# Editing a minibinder against a Shigella pilotin

The target was the type 3 secretion system pilotin of Shigella flexneri.

Target sequence: CALKSSSNSEKEWHIVPVSKDYFSIPNDLLWSFNTTNKSINVYSKCISGKAVYSFNAGKFMGNFNVKEVDGCFMDAQKIAIDKLFSMLKDGVVLKGNKINDTILIEKDGEVKLKLIRGI

Starting binder sequence: QHQSEEEEEELLEEKEFYIILFEISFSRYQAYKKSGDGDEETIYMLKIEFEEYKRIIKSLEKKLAQ

The two are predicted to dock like this:
Amino acid sequence: CALKSSSNSEKEWHIVPVSKDYFSIPNDLLWSFNTTNKSINVYSKCISGKAVYSFNAGKFMGNFNVKEVDGCFMDAQKIAIDKLFSMLKDGVVLKGNKINDTILIEKDGEVKLKLIRGI
Amino acid sequence: QHQSEEEEEELLEEKEFYIILFEISFSRYQAYKKSGDGDEETIYMLKIEFEEYKRIIKSLEKKLAQ
Repeated sequence: CALKSSSNSEKEWHIVPVSKDYFSIPNDLLWSFNTTNKSINVYSKCISGKAVYSFNAGKFMGNFNVKEVDGCFMDAQKIAIDKLFSMLKDGVVLKGNKINDTILIEKDGEVKLKLIRGI
Repeated sequence: QHQSEEEEEELLEEKEFYIILFEISFSRYQAYKKSGDGDEETIYMLKIEFEEYKRIIKSLEKKLAQ
């Protein structure tokens, strides 16, 4: 067994709103996947949301365990964040775009947000 | 000769990226095939996409093994 820690190879994605329901999403939220253990981390200085993700009938789903720093978010930001986690719990369609290094998050046929791969 | 730590990290990040793209396209492909709701062009493109991602992943795994 190797004693040295392996590299942290998770790729960070930036969450960018598309639908007006999400325009208040904090601009410092990062999203990371770990495909080995099928987990997601959505985080910033103020919040840490973790879930095991799955694909079921073409829908991406994650039920997040969320820890949040009190008083860090304006009310509108908190509402948008809560909507994001609720939508992911209910299930969304993801659409990848290799050319633009983006993943679209769609609900009910409408693009709600996109993930943009970090530099 | 072994890759540098920076080169290995870059390859691992690329591999992770393509695994996610594979999971996305494959899951959509399976859903459309099962339901019958997808158009043939979309199903065909999804198949080409995930097969391409699979080949890229295998290439990256080979590089990482060196």

All structures and binding effects described here were predicted, and none was measured.

## Step 1: L12A+E16N+F17H+Y53R

In the starting binder, L12 grazed target S7 and S9, and E16 hydrogen-bonded to target T35. Binder F17 lay against target W13, K98, D101 and R117, while binder Y53 rested on K98.

Predicted affinity hardly moved, so the starting sequence remained the working design. In a shifted pose, N16 added a hydrogen bond to the backbone of target F33, H17 bonded to target R117, and R53 to target N100. Losses, including the salt bridge from binder E14 to R117, may have offset these gains.

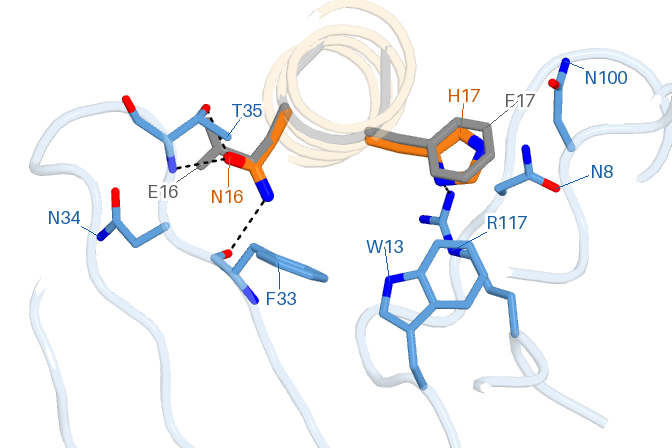
E16N and F17H near target F33, T35 and R117, with the old binder laid onto the new pose, old side chains gray, new ones orange and target residues blue. These views use one predicted model apiece and draw its polar contacts as dashes; only those that persist from model to model count as bonds in the text.

## Step 2: E9H+E16Y+F17Q+R28K

Binder E9 had no steady partner, E16 bonded to target T35, F17 covered the patch around target W13, and R28 leaned on target K95.

The combination was predicted to be highly damaging and was dropped. The binder could no longer be placed reliably, so no contacts explained the result and no single edit could be blamed.

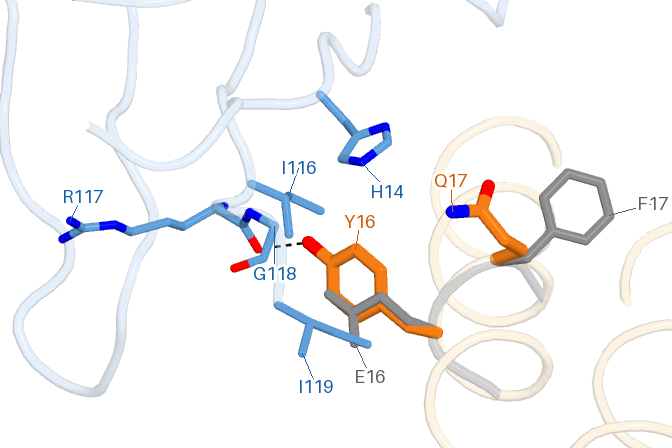
E16Y and F17Q with target H14, I116 and R117, the old binder superimposed on the new pose.

## Step 3: L21D

Binder L21, here replaced by aspartate, sat against G96 and K98 in a target loop.

Predicted affinity fell steeply, and leucine stayed. No dependable pose emerged. Despite the nearby lysine, this site probably needed nonpolar contact, since a carboxylate is costly to remove from water.

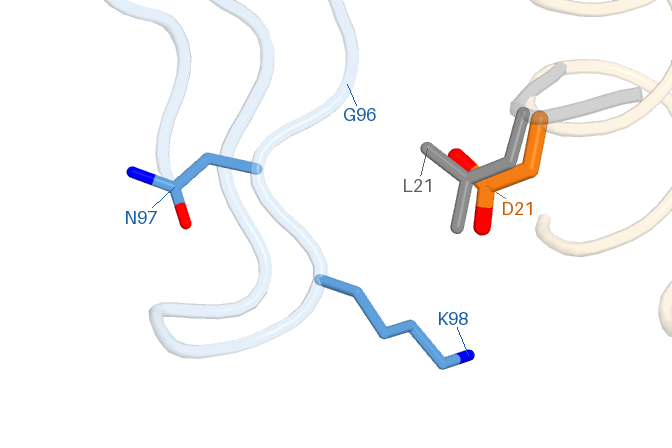
L21D beside target G96, N97 and K98.

## Step 4: E13F+I19L+S27H+Y53G

Binder E13 touched target S9 and formed a salt bridge with target K11. Binder I19, S27 and Y53 met target T35, F55 and K98, respectively.

These edits were predicted to be tolerated but brought no clear gain and were not kept. F13 spread over target E10, K11, W13 and R117, L19 and H27 retained the old partners, and G53 lost contact. The added aromatic packing may have balanced the loss of salt bridges from binder positions 13 and 14.

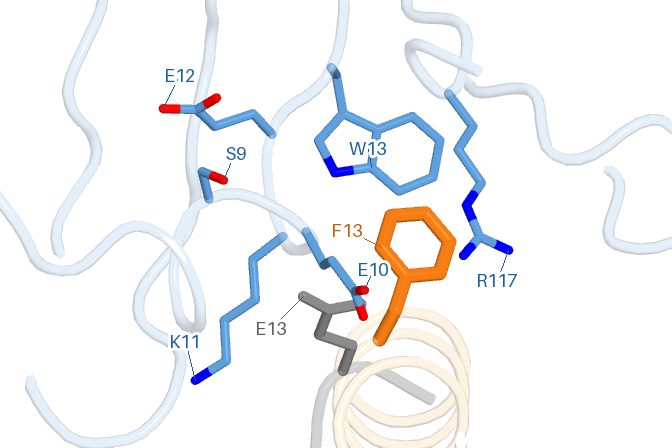
E13F among target E10, K11, W13 and R117.

## Step 5: L12H+F17D+I20Y+L21E

Binder L12 only brushed the target, but the other three were well engaged: F17 around target W13, I20 on target F33 and T35, and L21 on target G96 and K98.

The variant badly underperformed the working design in silico and was discarded. Its placement was too uncertain to read contacts from. An acid at position 21 was a plausible cause, given step 3, although the other edits could have contributed.

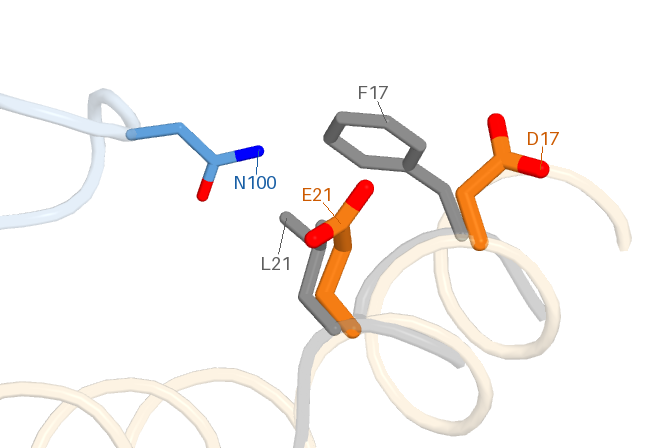
L21E and F17D with target N100, the old binder overlaid on the new pose.

## Step 6: L21F

Binder L21, whose contacts were limited to target G96 and K98, became phenylalanine.

Predicted affinity rose, and L21F entered the working design. The ring kept both partners and also reached target W13, N97, D101 and I103, although binder E14 lost its salt bridge to target R117. The larger hydrophobic side chain apparently filled space between the loop and neighboring strands that leucine had left open.

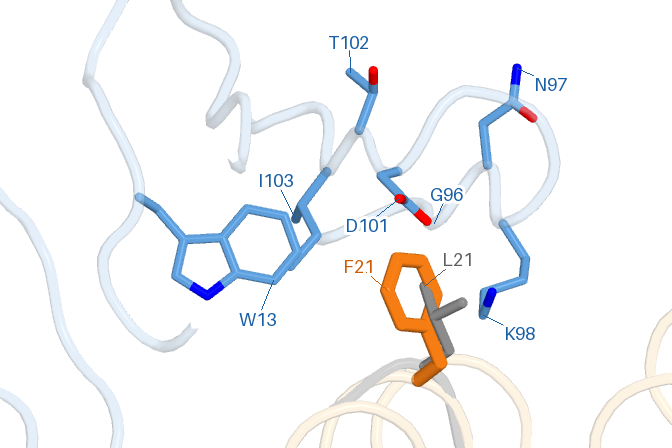
L21F with target W13, I103 and loop residues G96, N97, K98 and D101.

## Step 7: R28Q

Binder R28 lay against target K95, putting two positive charges close together.

Glutamine was predicted to be harmless but no real help, so arginine remained. Q28 hydrogen-bonded to the backbone of target G58 and no longer touched K95. Relief from repulsion may have been canceled by lost packing, both here and at binder F17.

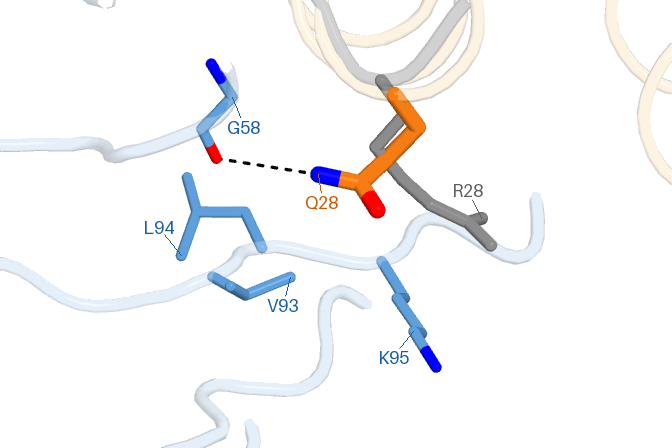
R28Q near target G58 and K95.

## Step 8: F21E

Glutamate replaced binder F21, which nestled among target W13, I103 and the loop around G96.

This edit was predicted to impair binding severely, and the working design kept F21. No reliable complex was obtained. As with aspartate, the likely problem was a charge in a site suited to hydrophobic packing, and a longer side chain did not solve it.

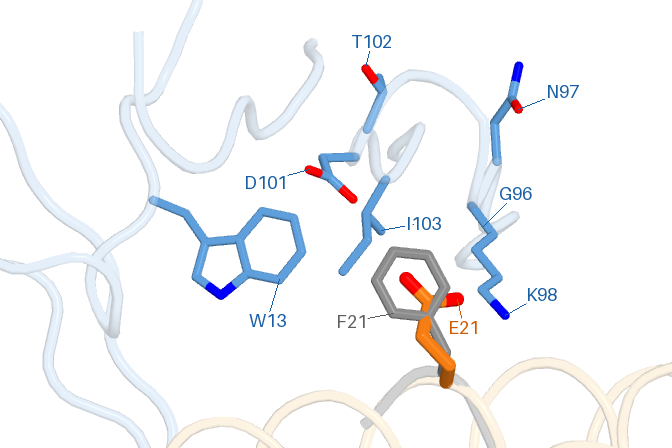
F21E with target W13, G96, K98 and I103.

## Step 9: E13D+F17D+S35T+E49Q

In the working design, binder E13 only skimmed target E10, while F17 contacted target W13, K98, D101 and R117. Binder S35 and E49 had no stable contacts with the target.

Together the edits were predicted to be advantageous, and all were carried forward. D17 formed salt bridges with target K11 and R117, and D13 packed against K11. Binder Q49 grazed target G96 and N97, while binder T35 stayed clear of the interface. The salt bridges plausibly outweighed repulsion between D17 and target D101 and between D13 and target E10, though no edit was tested alone. F17D had also appeared in step 5, a reminder that a group's outcome need not apply to each member.

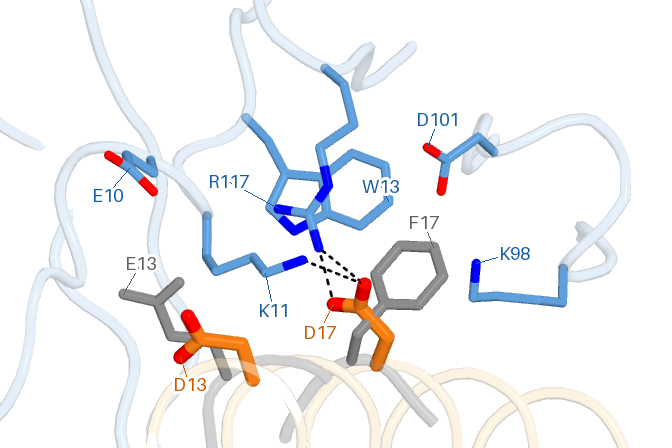
F17D and E13D among target E10, K11, D101 and R117.

## Step 10: E16N

Binder E16 rested on target T35 and hydrogen-bonded to both its side chain and its backbone.

Asparagine was predicted to improve binding and joined the working design. N16 preserved those contacts and added a hydrogen bond to the backbone of target F33, while binder D17 lost touch with target K98. An amide can donate hydrogen bonds as well as accept them, which probably suited this stretch of backbone. In step 1, the accompanying edits or the different background may have hidden the benefit.

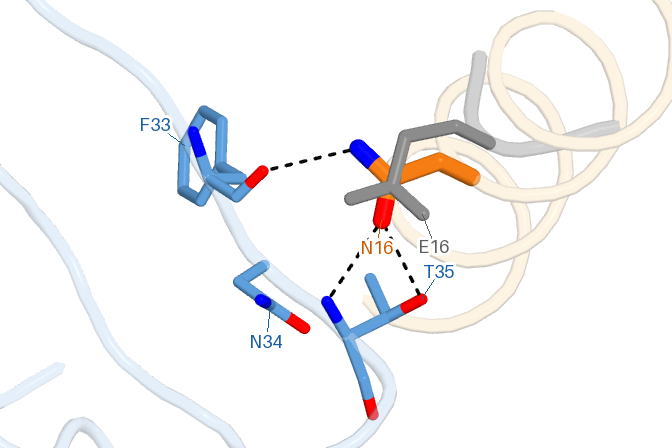
E16N alongside target F33, N34 and T35.

## Step 11: I24D

Binder I24 was tucked against target F55, L94, K95 and I103.

With aspartate there, predicted affinity fell sharply, and the edit was rejected. The binder had no trustworthy position on the target, most likely because a small charged group could not replace isoleucine on this largely hydrophobic surface.

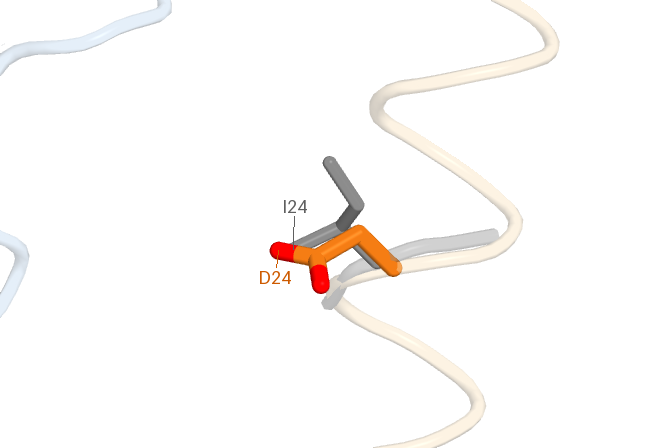
I24D with the old binder laid onto the new pose and no target residue close enough to draw.

## Step 12: N16E+D17F+I20L+Q49E

Binder N16 bonded to target F33 and T35, and I20 packed against the same pair. D17 paired with target R117, and Q49 lightly touched target N97.

The set was predicted to be very harmful and was not adopted. E16 lacked the F33 bond, F17 traded the salt bridge for packing, and L20 touched target W13 and F33 but left T35. E49 still grazed N97. Undoing earlier changes probably explained part of the loss, leaving the effect of I20L itself unresolved.

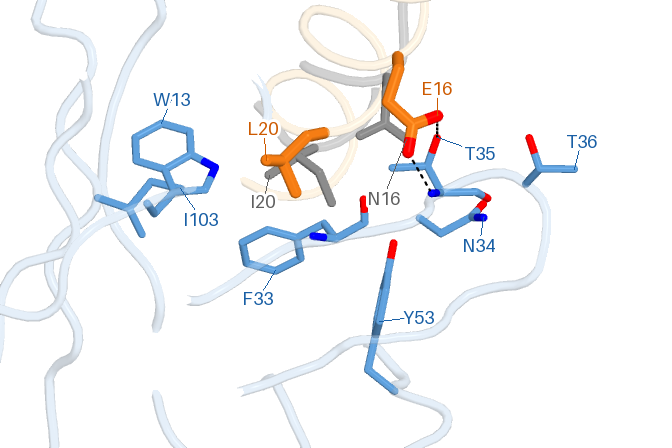
N16E and I20L near target W13, F33, N34 and T35.

## Step 13: N16Q

Binder N16, bonded to the backbone of target F33 and T35 and to the T35 side chain, was lengthened by one methylene group.

Glutamine underperformed asparagine in silico, so N16 stayed. Q16 held both backbone bonds but lost the one to the T35 side chain. Among other shifts, binder E23 lost its hydrogen bond to target Y53. The shorter amide seemed to fit the local geometry better.

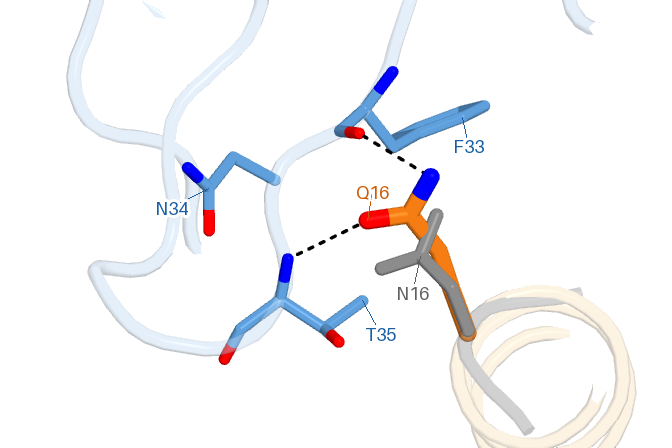
N16Q next to target F33, N34 and T35.

## Step 14: D13E+N16E+D17F+F21L

These edits restored four starting residues. Beforehand, binder D13 touched target K11, N16 bonded to target F33 and T35, D17 paired with target R117, and F21 lay among target W13, I103 and the G96 loop.

A large fall in predicted affinity left the working design unchanged. E13 still met K11, but E16 lost the F33 bond, F17 could not form the salt bridge, and L21 reached only target G96 and K98. Binder E14 regained its bridge to R117, apparently too little to compensate. Because S35T and E49Q remained, those two alone seemed unlikely to account for the earlier gains.

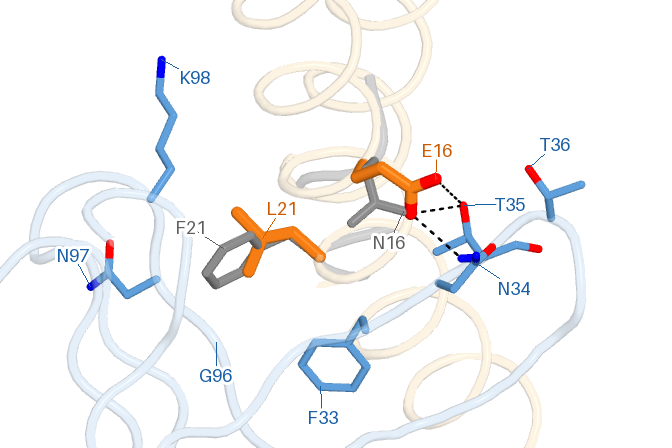
F21L and N16E with target F33, T35, G96 and K98.

## The resulting design

The best design came from step 10 and carried E13D+E16N+F17D+L21F+S35T+E49Q. It far outperformed the starting binder in silico, and its interface was modelled with confidence.

Final sequence: QHQSEEEEEELLDEKNDYIIFFEISFSRYQAYKKTGDGDEETIYMLKIQFEEYKRIIKSLEKKLAQ

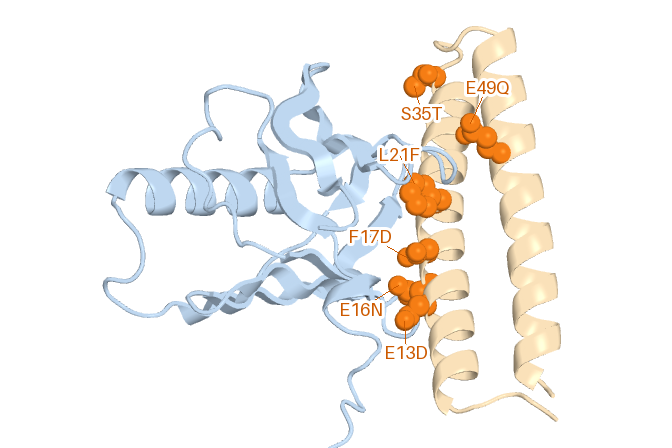
The whole final complex, with the target pale blue, the binder pale orange and side chains that differ from the start as orange spheres.

## What the predictions favored

The binder's first helix carried nearly all of the interface. At its center, the predictions favored hydrophobic side chains: phenylalanine at 21, reaching target W13, I103 and the G96 loop, and isoleucine at 24, against target F55 and L94. Binder I20 adjoined them on target F33, and binder E23 bonded to target K38 and Y53, although I20 was never edited alone and E23 was never edited at all.

Earlier along the helix, short polar side chains were preferred. Asparagine at 16 bonded to target F33 and T35 and outperformed both glutamate and glutamine in silico. Aspartates at 13 and 17, facing target K11 and R117, were favored as part of a group. Binder positions 12, 19, 27, 28 and 53 appeared more permissive, mostly on evidence from combined edits.

The predictions argued most strongly against acidic residues at 21 or 24. Even with lysines nearby, this target favored nonpolar packing there, with charges and hydrogen bonds arranged around it.